# A helical minibinder against a VapC9 PIN-like domain

An arginine on a strand stood out at the binding site of this target, a VapC9 PIN-like domain-containing protein from Nitrosopumilaceae. Its side chain offered a positive charge, hydrogen-bond donors and a long hydrocarbon stem, and around it lay charged and nonpolar residues from helices and a loop. No binder described here was made or assayed, and all structures and binding effects were computed.

Target sequence: MARVVCDTSFLIHLATRRIHNIDSLEAEVGQVRFAVPLQVVSELRGLRRDPARSAGAGAALERAAPMERIKIPGDTADGALAAHAGSGVIIATMDRGLKRRVREAGGSVMSFHGDRIVLETH

Starting binder, 64 residues: QEEEEISEDEREDMRELMIILHRRARRARAQGGLSPELIEFLRAAFRNNFKDYMTEDEFFALLQ

The two are predicted to dock like this:
């Protein structure tokens, strides 16, 4: 079982795409168990107030509804996720800057490559 | 053991989450009922976010 902590960018992407490889991903890494920081939920609720971003944020909140909520230290979602990253921690994100920070901290990155979710090994 | 303290952020999340789940269930009923896929989605939300606060029967009653 792999716990995967999601950022805002990943959740919006997850909510708006069909995943074509979930079975093969779970064969590789075990059952995937997504979790969402409360800071990310709060950010998504804030985005609901922006007419241009509201639909995507709403879809992300609905898609995240079954996910475990976690509380991690930090004021912002990106700051909290970067500080949480470390050996044995998987962060799901589309943000190239956060990917770099997670890898530098020794954590692992999960992301979309097209319509597939990939555990990035670099 | 509903007497345990939870944060205001967690309480707000639980309230908003129930609104989302209720809306999803209402939409599904308007479209012919709860599919097995939606029922499992709701059960996962219960297990992860509500099981310490209510029974599964009580959870689904709130979604009627």
């Amino acid at each position: 079982m792999a716990r995967v902590v999601c950022d805002t960018s990943f959740l919006i992407h997850l909510a708006t795409r069909r995943i074509h490889n979930i079975d093969s991903l779970e064969a590789e890494v075990g059952q995937v168990r997504f979790a969402v920081p409360l800071q990310v939920v709060s950010e998504l609720r804030g985005l609901r107030r922006d007419p241009a971003r509201s639909a995507g944020a709403g879809a992300a909140l609905e898609r995240a509804a079954p996910m475990e909520r976690i509380k991690i230290p930090g004021d912002t979602a990106d700051g909290a996720l970067a500080a949480h990253a470390g050996s044995g921690v998987i962060i799901a994100t589309m943000d190239r800057g956060l990917k770099r920070r997670v890898r530098e901290a020794g954590g692992s990155v999960m992301s979309f490559h097209g319509d597939r979710i990939v555990l990035e090994t670099h | 053991q509903e007497e345990e303290e939870i944060s205001e952020d967690e309480r707000e999340d639980m309230r908003e989450l129930m609104i989302i789940l209720h809306r999803r269930a209402r939409r599904a009923r308007a479209q012919g009922g709860l599919s097995p896929e939606l029922i499992e989605f709701l059960r996962a939300a219960f297990r992860n976010n509500f099981k310490d606060y209510m029974t599964e029967d009580e959870f689904f009653a709130l979604l009627q």

In the starting model, the binder's first helix placed D13 against that arginine, R69, and ran past the target's L38, R45, L61, E62 and A65. Its second helix met the target's stretch from A65 to E68. Each candidate was made from the best design so far and compared with it.

## N48I

The N48I variant showed far poorer predicted binding. N48, on the binder's second helix, had hydrogen-bonded to the target's R33 and to the backbone of P66 while resting against M67 and E68. With isoleucine, the binder could not be placed reliably on the target. Isoleucine is similar in size to asparagine but has no polar side-chain atoms, so the loss of hydrogen bonding was the likely cause. N48 was retained.

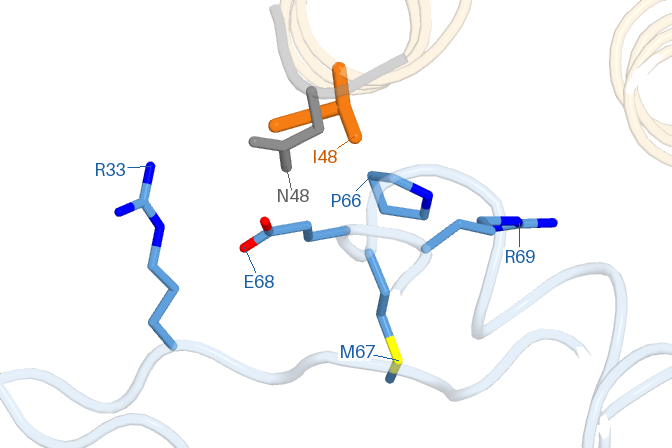
N48I beside the target's R33, P66, M67 and E68, with the old side chain in gray, the new one in orange and target residues in blue. Here and below, any dashes link polar atoms that lie close in one sampled model; some don't hold up in repeat predictions, and the text doesn't count them.

## L17T

Variant L17T behaved as an improved binder in the predictions. L17, on the first helix, had lain against the target's A65 and R69. Threonine kept the contact with A65 and formed a hydrogen bond to R69. With both a methyl group and a hydroxyl, it seemed well matched to a spot where a small nonpolar residue adjoined a charged one. This candidate became the best design so far.

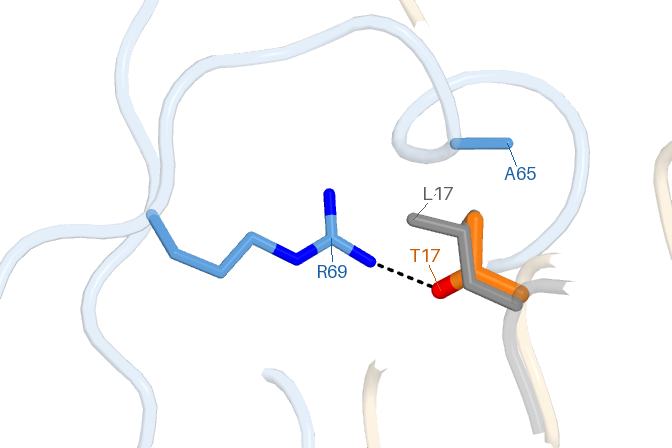
L17T with the target's A65 and R69.

## D13S

Predicted binding after D13S was much weaker. The binder's D13 had formed salt bridges with the target's R45 and R69 and had also touched L38. The serine variant yielded no dependable model of the complex. A short, neutral hydroxyl probably could not replace a carboxylate between two arginines, and the mutation was dropped.

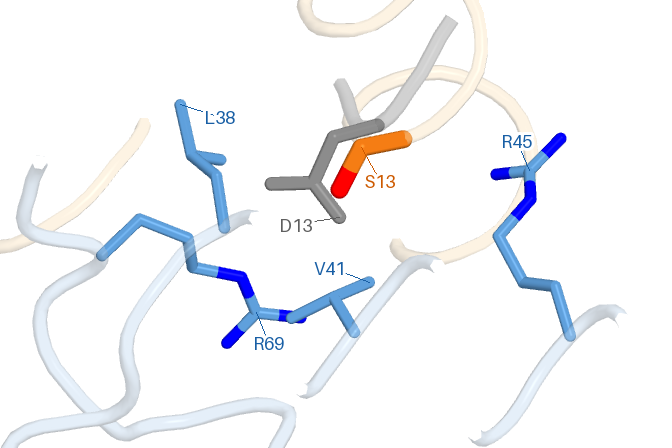
D13S among the target's L38, V41, R45 and R69.

## D13L

The D13L variant lost much of its predicted affinity. Leucine might in principle have preserved aspartate's contact with the target's L38, but it could not pair with R45 or R69, and the binding mode again became uncertain. Since a small polar residue and a larger nonpolar one fared alike, negative charge appeared to be what this position needed. D13 stayed.

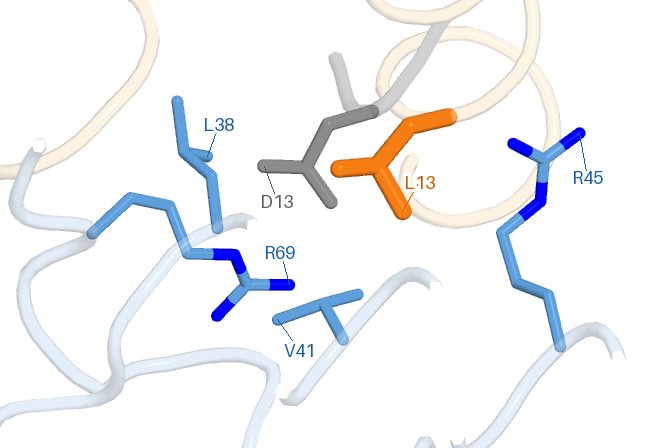
D13L in the vicinity of the target's L38, V41, R45 and R69.

## E10R

The E10R variant showed essentially unchanged predicted binding. In the best design so far, E10 of the first helix lay against the target's L38 and formed a salt bridge with K71. Arginine gave up that bridge and only grazed L38 and R69. Meanwhile, the binder's E12 gained a salt bridge with the target's R45, which may have offset the charge reversal. The mutation was not carried forward.

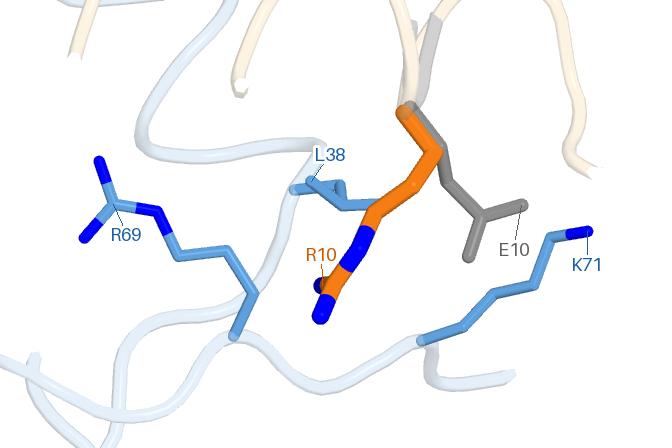
E10R near the target's L38, R69 and K71.

## E10Q

Variant E10Q behaved, in the calculations, much like the best design so far. Glutamine kept the shape of glutamate without its charge and made only slight contact with the target's L38 and K71. Once more, the binder's E12 paired with R45. Together, the two substitutions suggested that the K71 salt bridge was dispensable, at least when another could form nearby. E10 remained in place.

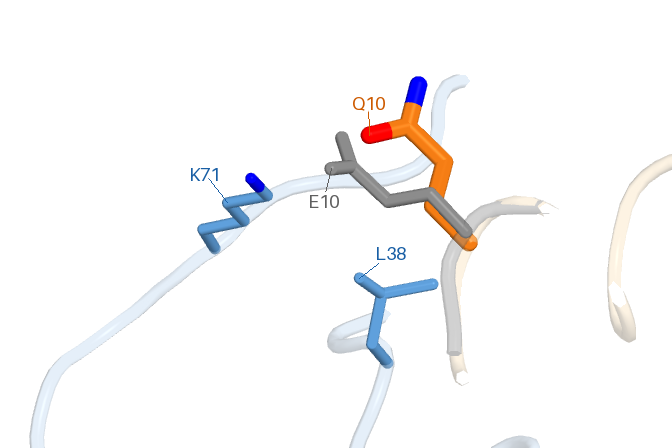
E10Q next to the target's L38 and K71.

## R24F

Binding after R24F was predicted to be far weaker. R24, further along the binder's first helix, had only brushed the target's E62, whereas phenylalanine lay against it. Closer contact was therefore no guarantee of benefit. The mutation removed a positive charge near a carboxylate and put a nonpolar ring there, a plausible source of the penalty. It was discarded.

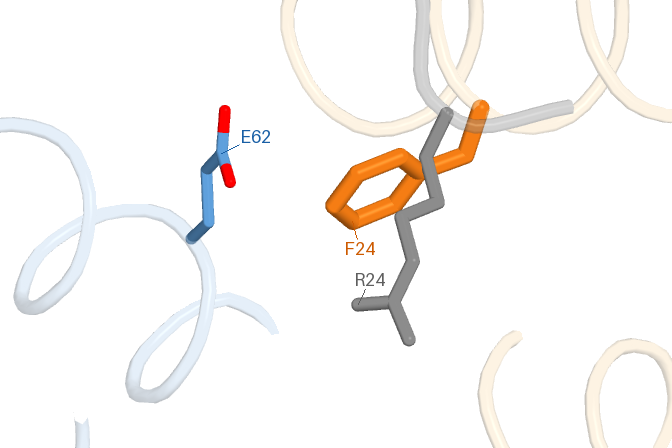
R24F and the target's E62.

## F41Y

The F41Y variant gained predicted affinity. F41, on the second helix, had rested on the target's P66. Tyrosine preserved this contact and added a hydrogen bond to the backbone of E62, while the binder's N49 gained one to the backbone of R69. Aromatic rings sit well on proline, and the added hydroxyl apparently reached a polar partner without disturbing that fit. The candidate, now carrying L17T+F41Y, became the best design so far.

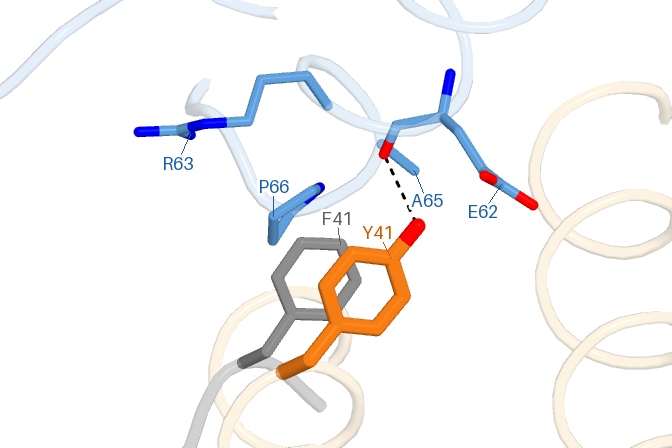
F41Y with the target's E62, R63, A65 and P66.

## E10L+R24Q+A44P

The E10L+R24Q+A44P variant showed much poorer predicted binding, and its position on the target was uncertain. Beforehand, the binder's E10 had paired with K71, R24 had lightly touched E62, and A44 had just reached P66. The mutations removed two charges and put proline into the second helix, where it cannot donate the usual backbone hydrogen bond. Helix distortion and the loss of charge near E62 were both credible causes, but the candidate could not separate them. None of the mutations was kept.

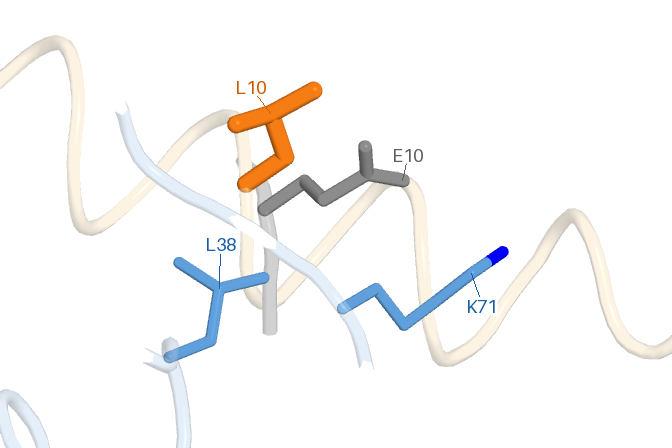
E10L, one mutation of this candidate, with the target's L38 and K71.

## D9A

Variant D9A behaved as an equivalent binder in the predictions. D9, on the first helix, had made only glancing contact with the target's L38, and alanine made no persistent contact at all. Unlike D13, this aspartate had no salt bridge to lose, which probably explained the tolerance. The best design so far was left as it was.

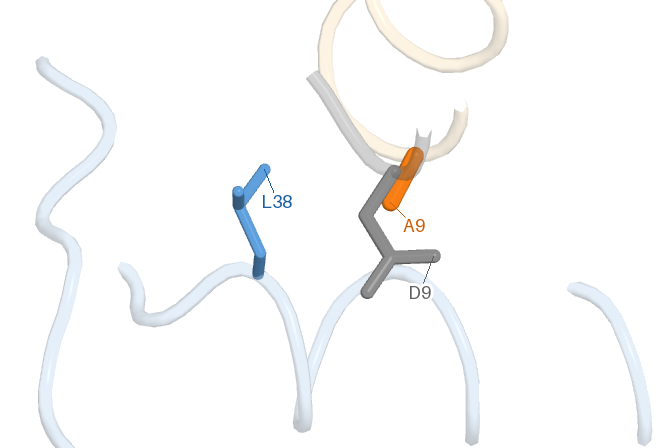
D9A near the target's L38.

## R24Y

Computed binding after R24Y was far weaker. Arginine's light contact with the target's E62 disappeared, and tyrosine found no lasting partner. So small a change in contacts did not account for so large an effect. Phenylalanine and tyrosine had both removed the positive charge, however, hinting at an electrostatic attraction that acted without close contact. The mutation was rejected.

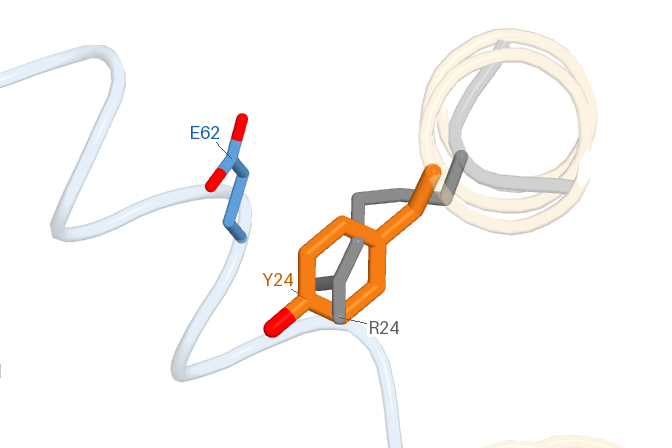
R24Y with the target's E62.

## T17Y+R24H+Y41D

The T17Y+R24H+Y41D variant suffered a large loss of predicted affinity, and no trustworthy bound arrangement emerged. The binder's T17 had touched A65 and hydrogen-bonded to R69, R24 had grazed E62, and Y41 had joined P66 to the backbone of E62. A bulky ring at position 17 may have crowded the site, histidine is mostly neutral, and aspartate at position 41 had neither tyrosine's ring nor its reach. Any of these could have contributed, and all were set aside.

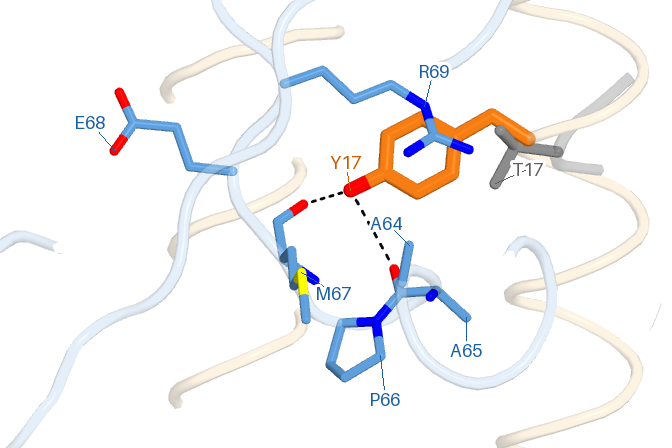
T17Y from this candidate, alongside the target's stretch from A64 to R69.

## R24K+R26K+N49Q

The R24K+R26K+N49Q variant showed better predicted binding. Where the binder's R24 had only skimmed the target's E62, lysine lay against it and formed a salt bridge. Position 26 had no persistent target contact before or after. On the second helix, N49 had hydrogen-bonded to the backbone of A65, M67 and R69, whereas the longer glutamine rested against R69.

Other contacts shifted too. The binder's E16 gained a salt bridge with the target's R48, D13 lost its bridge with R45 but kept the one with R69, and A44 replaced A45 against P66. The lysine salt bridge agreed with the earlier evidence for positive charge at position 24, although no single mutation could be credited. All three were carried forward in the new best design so far.

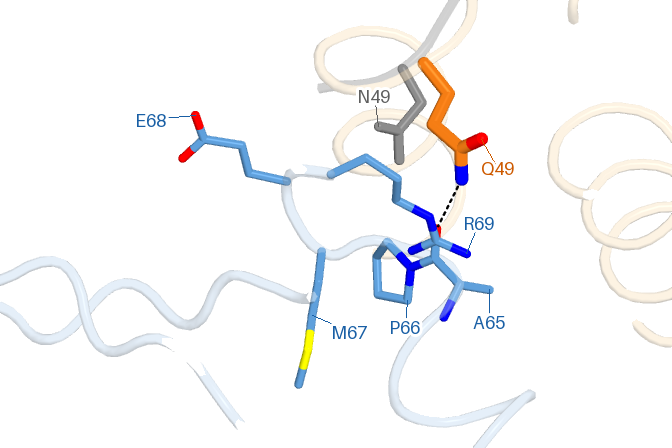
N49Q, one of the mutations in this candidate, beside the target's stretch from A65 to R69.

## E4A+I6L+M54I

Variant E4A+I6L+M54I behaved as a binder with about the same predicted affinity. All three positions lay in binder loops, and neither the old nor the new residues held contact with the target. Their absence from the interface was consistent with the neutral result, and the mutations were not adopted.

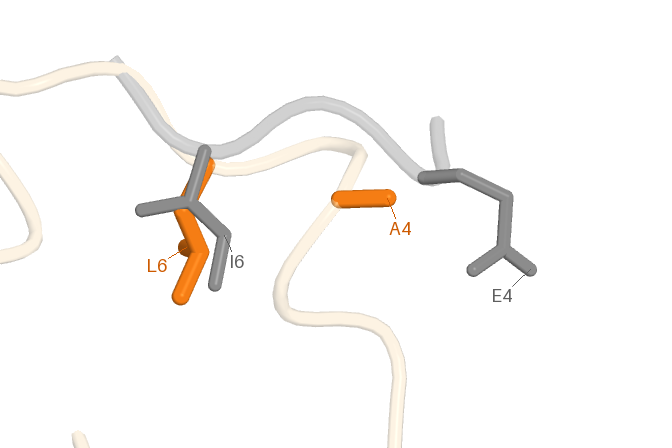
E4A and I6L, shown with the old binder laid onto the new pose and no target residue close enough to be drawn.

## D13Y+E16W+K24M

Predicted binding after D13Y+E16W+K24M was much weaker, with no reliable placement of the binder. D13, E16 and K24 had formed salt bridges with the target's R69, R48 and E62, respectively. The replacements removed those charges and added two large rings to the first helix. Earlier results at positions 13 and 24 made both suspect, while the effect of tryptophan remained unresolved. The candidate was discarded.

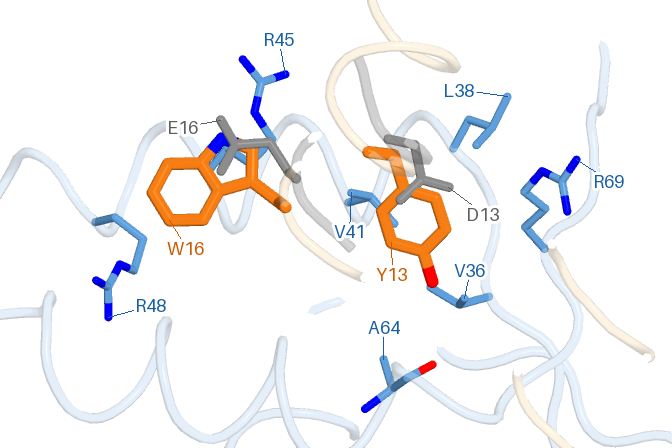
D13Y and E16W with nearby target residues, including L38, R45, R48 and R69.

## E16V

The E16V variant roughly kept its predicted affinity. Valine preserved glutamate's contact with the target's R45 but lost the salt bridge with R48. The binder's D9 gained a bridge with R45, and D13 shifted its packing from L38 and R69 to V41. The acidic residues of the first helix thus seemed able to compensate for one another to some degree. E16 was retained.

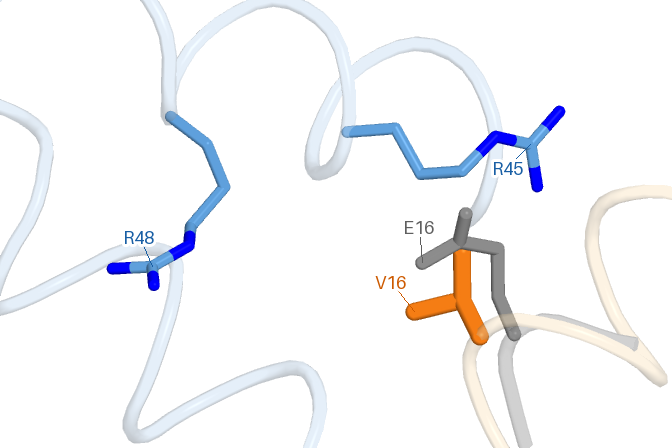
E16V with the target's R45 and R48.

## The best design overall

The best design carried L17T+R24K+R26K+F41Y+N49Q. It was predicted to bind far better than the starting design, and its interface was modelled with confidence.

Final sequence: QEEEEISEDEREDMRETMIILHRKAKRARAQGGLSPELIEYLRAAFRNQFKDYMTEDEFFALLQ

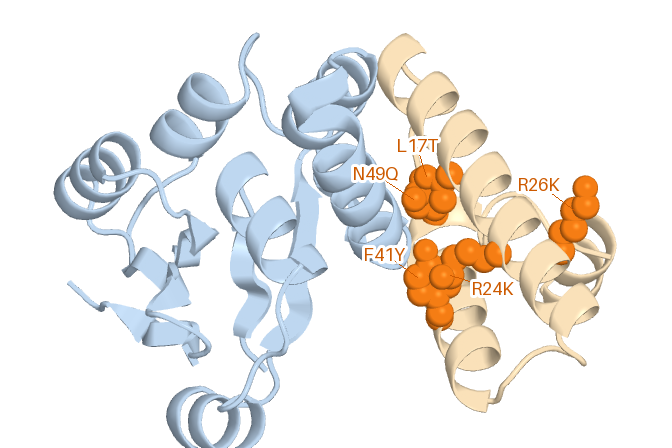
The final complex, with the target in pale blue, the binder in pale orange and the side chains that differ from the start as orange spheres.

## What the predictions favored

The predictions favored a binder that surrounded the target's R69, with aspartate at position 13 for a salt bridge and threonine at position 17 for a hydrogen bond. Glutamine at position 49 also lay against R69, though it was never tried alone. Around the target's E62, they favored a positive side chain at position 24 and tyrosine at position 41, which reached the E62 backbone while resting on P66. Asparagine at position 48 bonded to the P66 backbone, and I20, never varied, covered the target's L61 and E62.

Binder positions 9, 10 and 16 tolerated the loss of their negative charges one at a time, and the loop mutations made little difference. The changes to avoid, according to the predictions, were removing the charge at position 13, placing an aromatic residue at position 24, and exchanging the amide at position 48 for a nonpolar side chain such as isoleucine.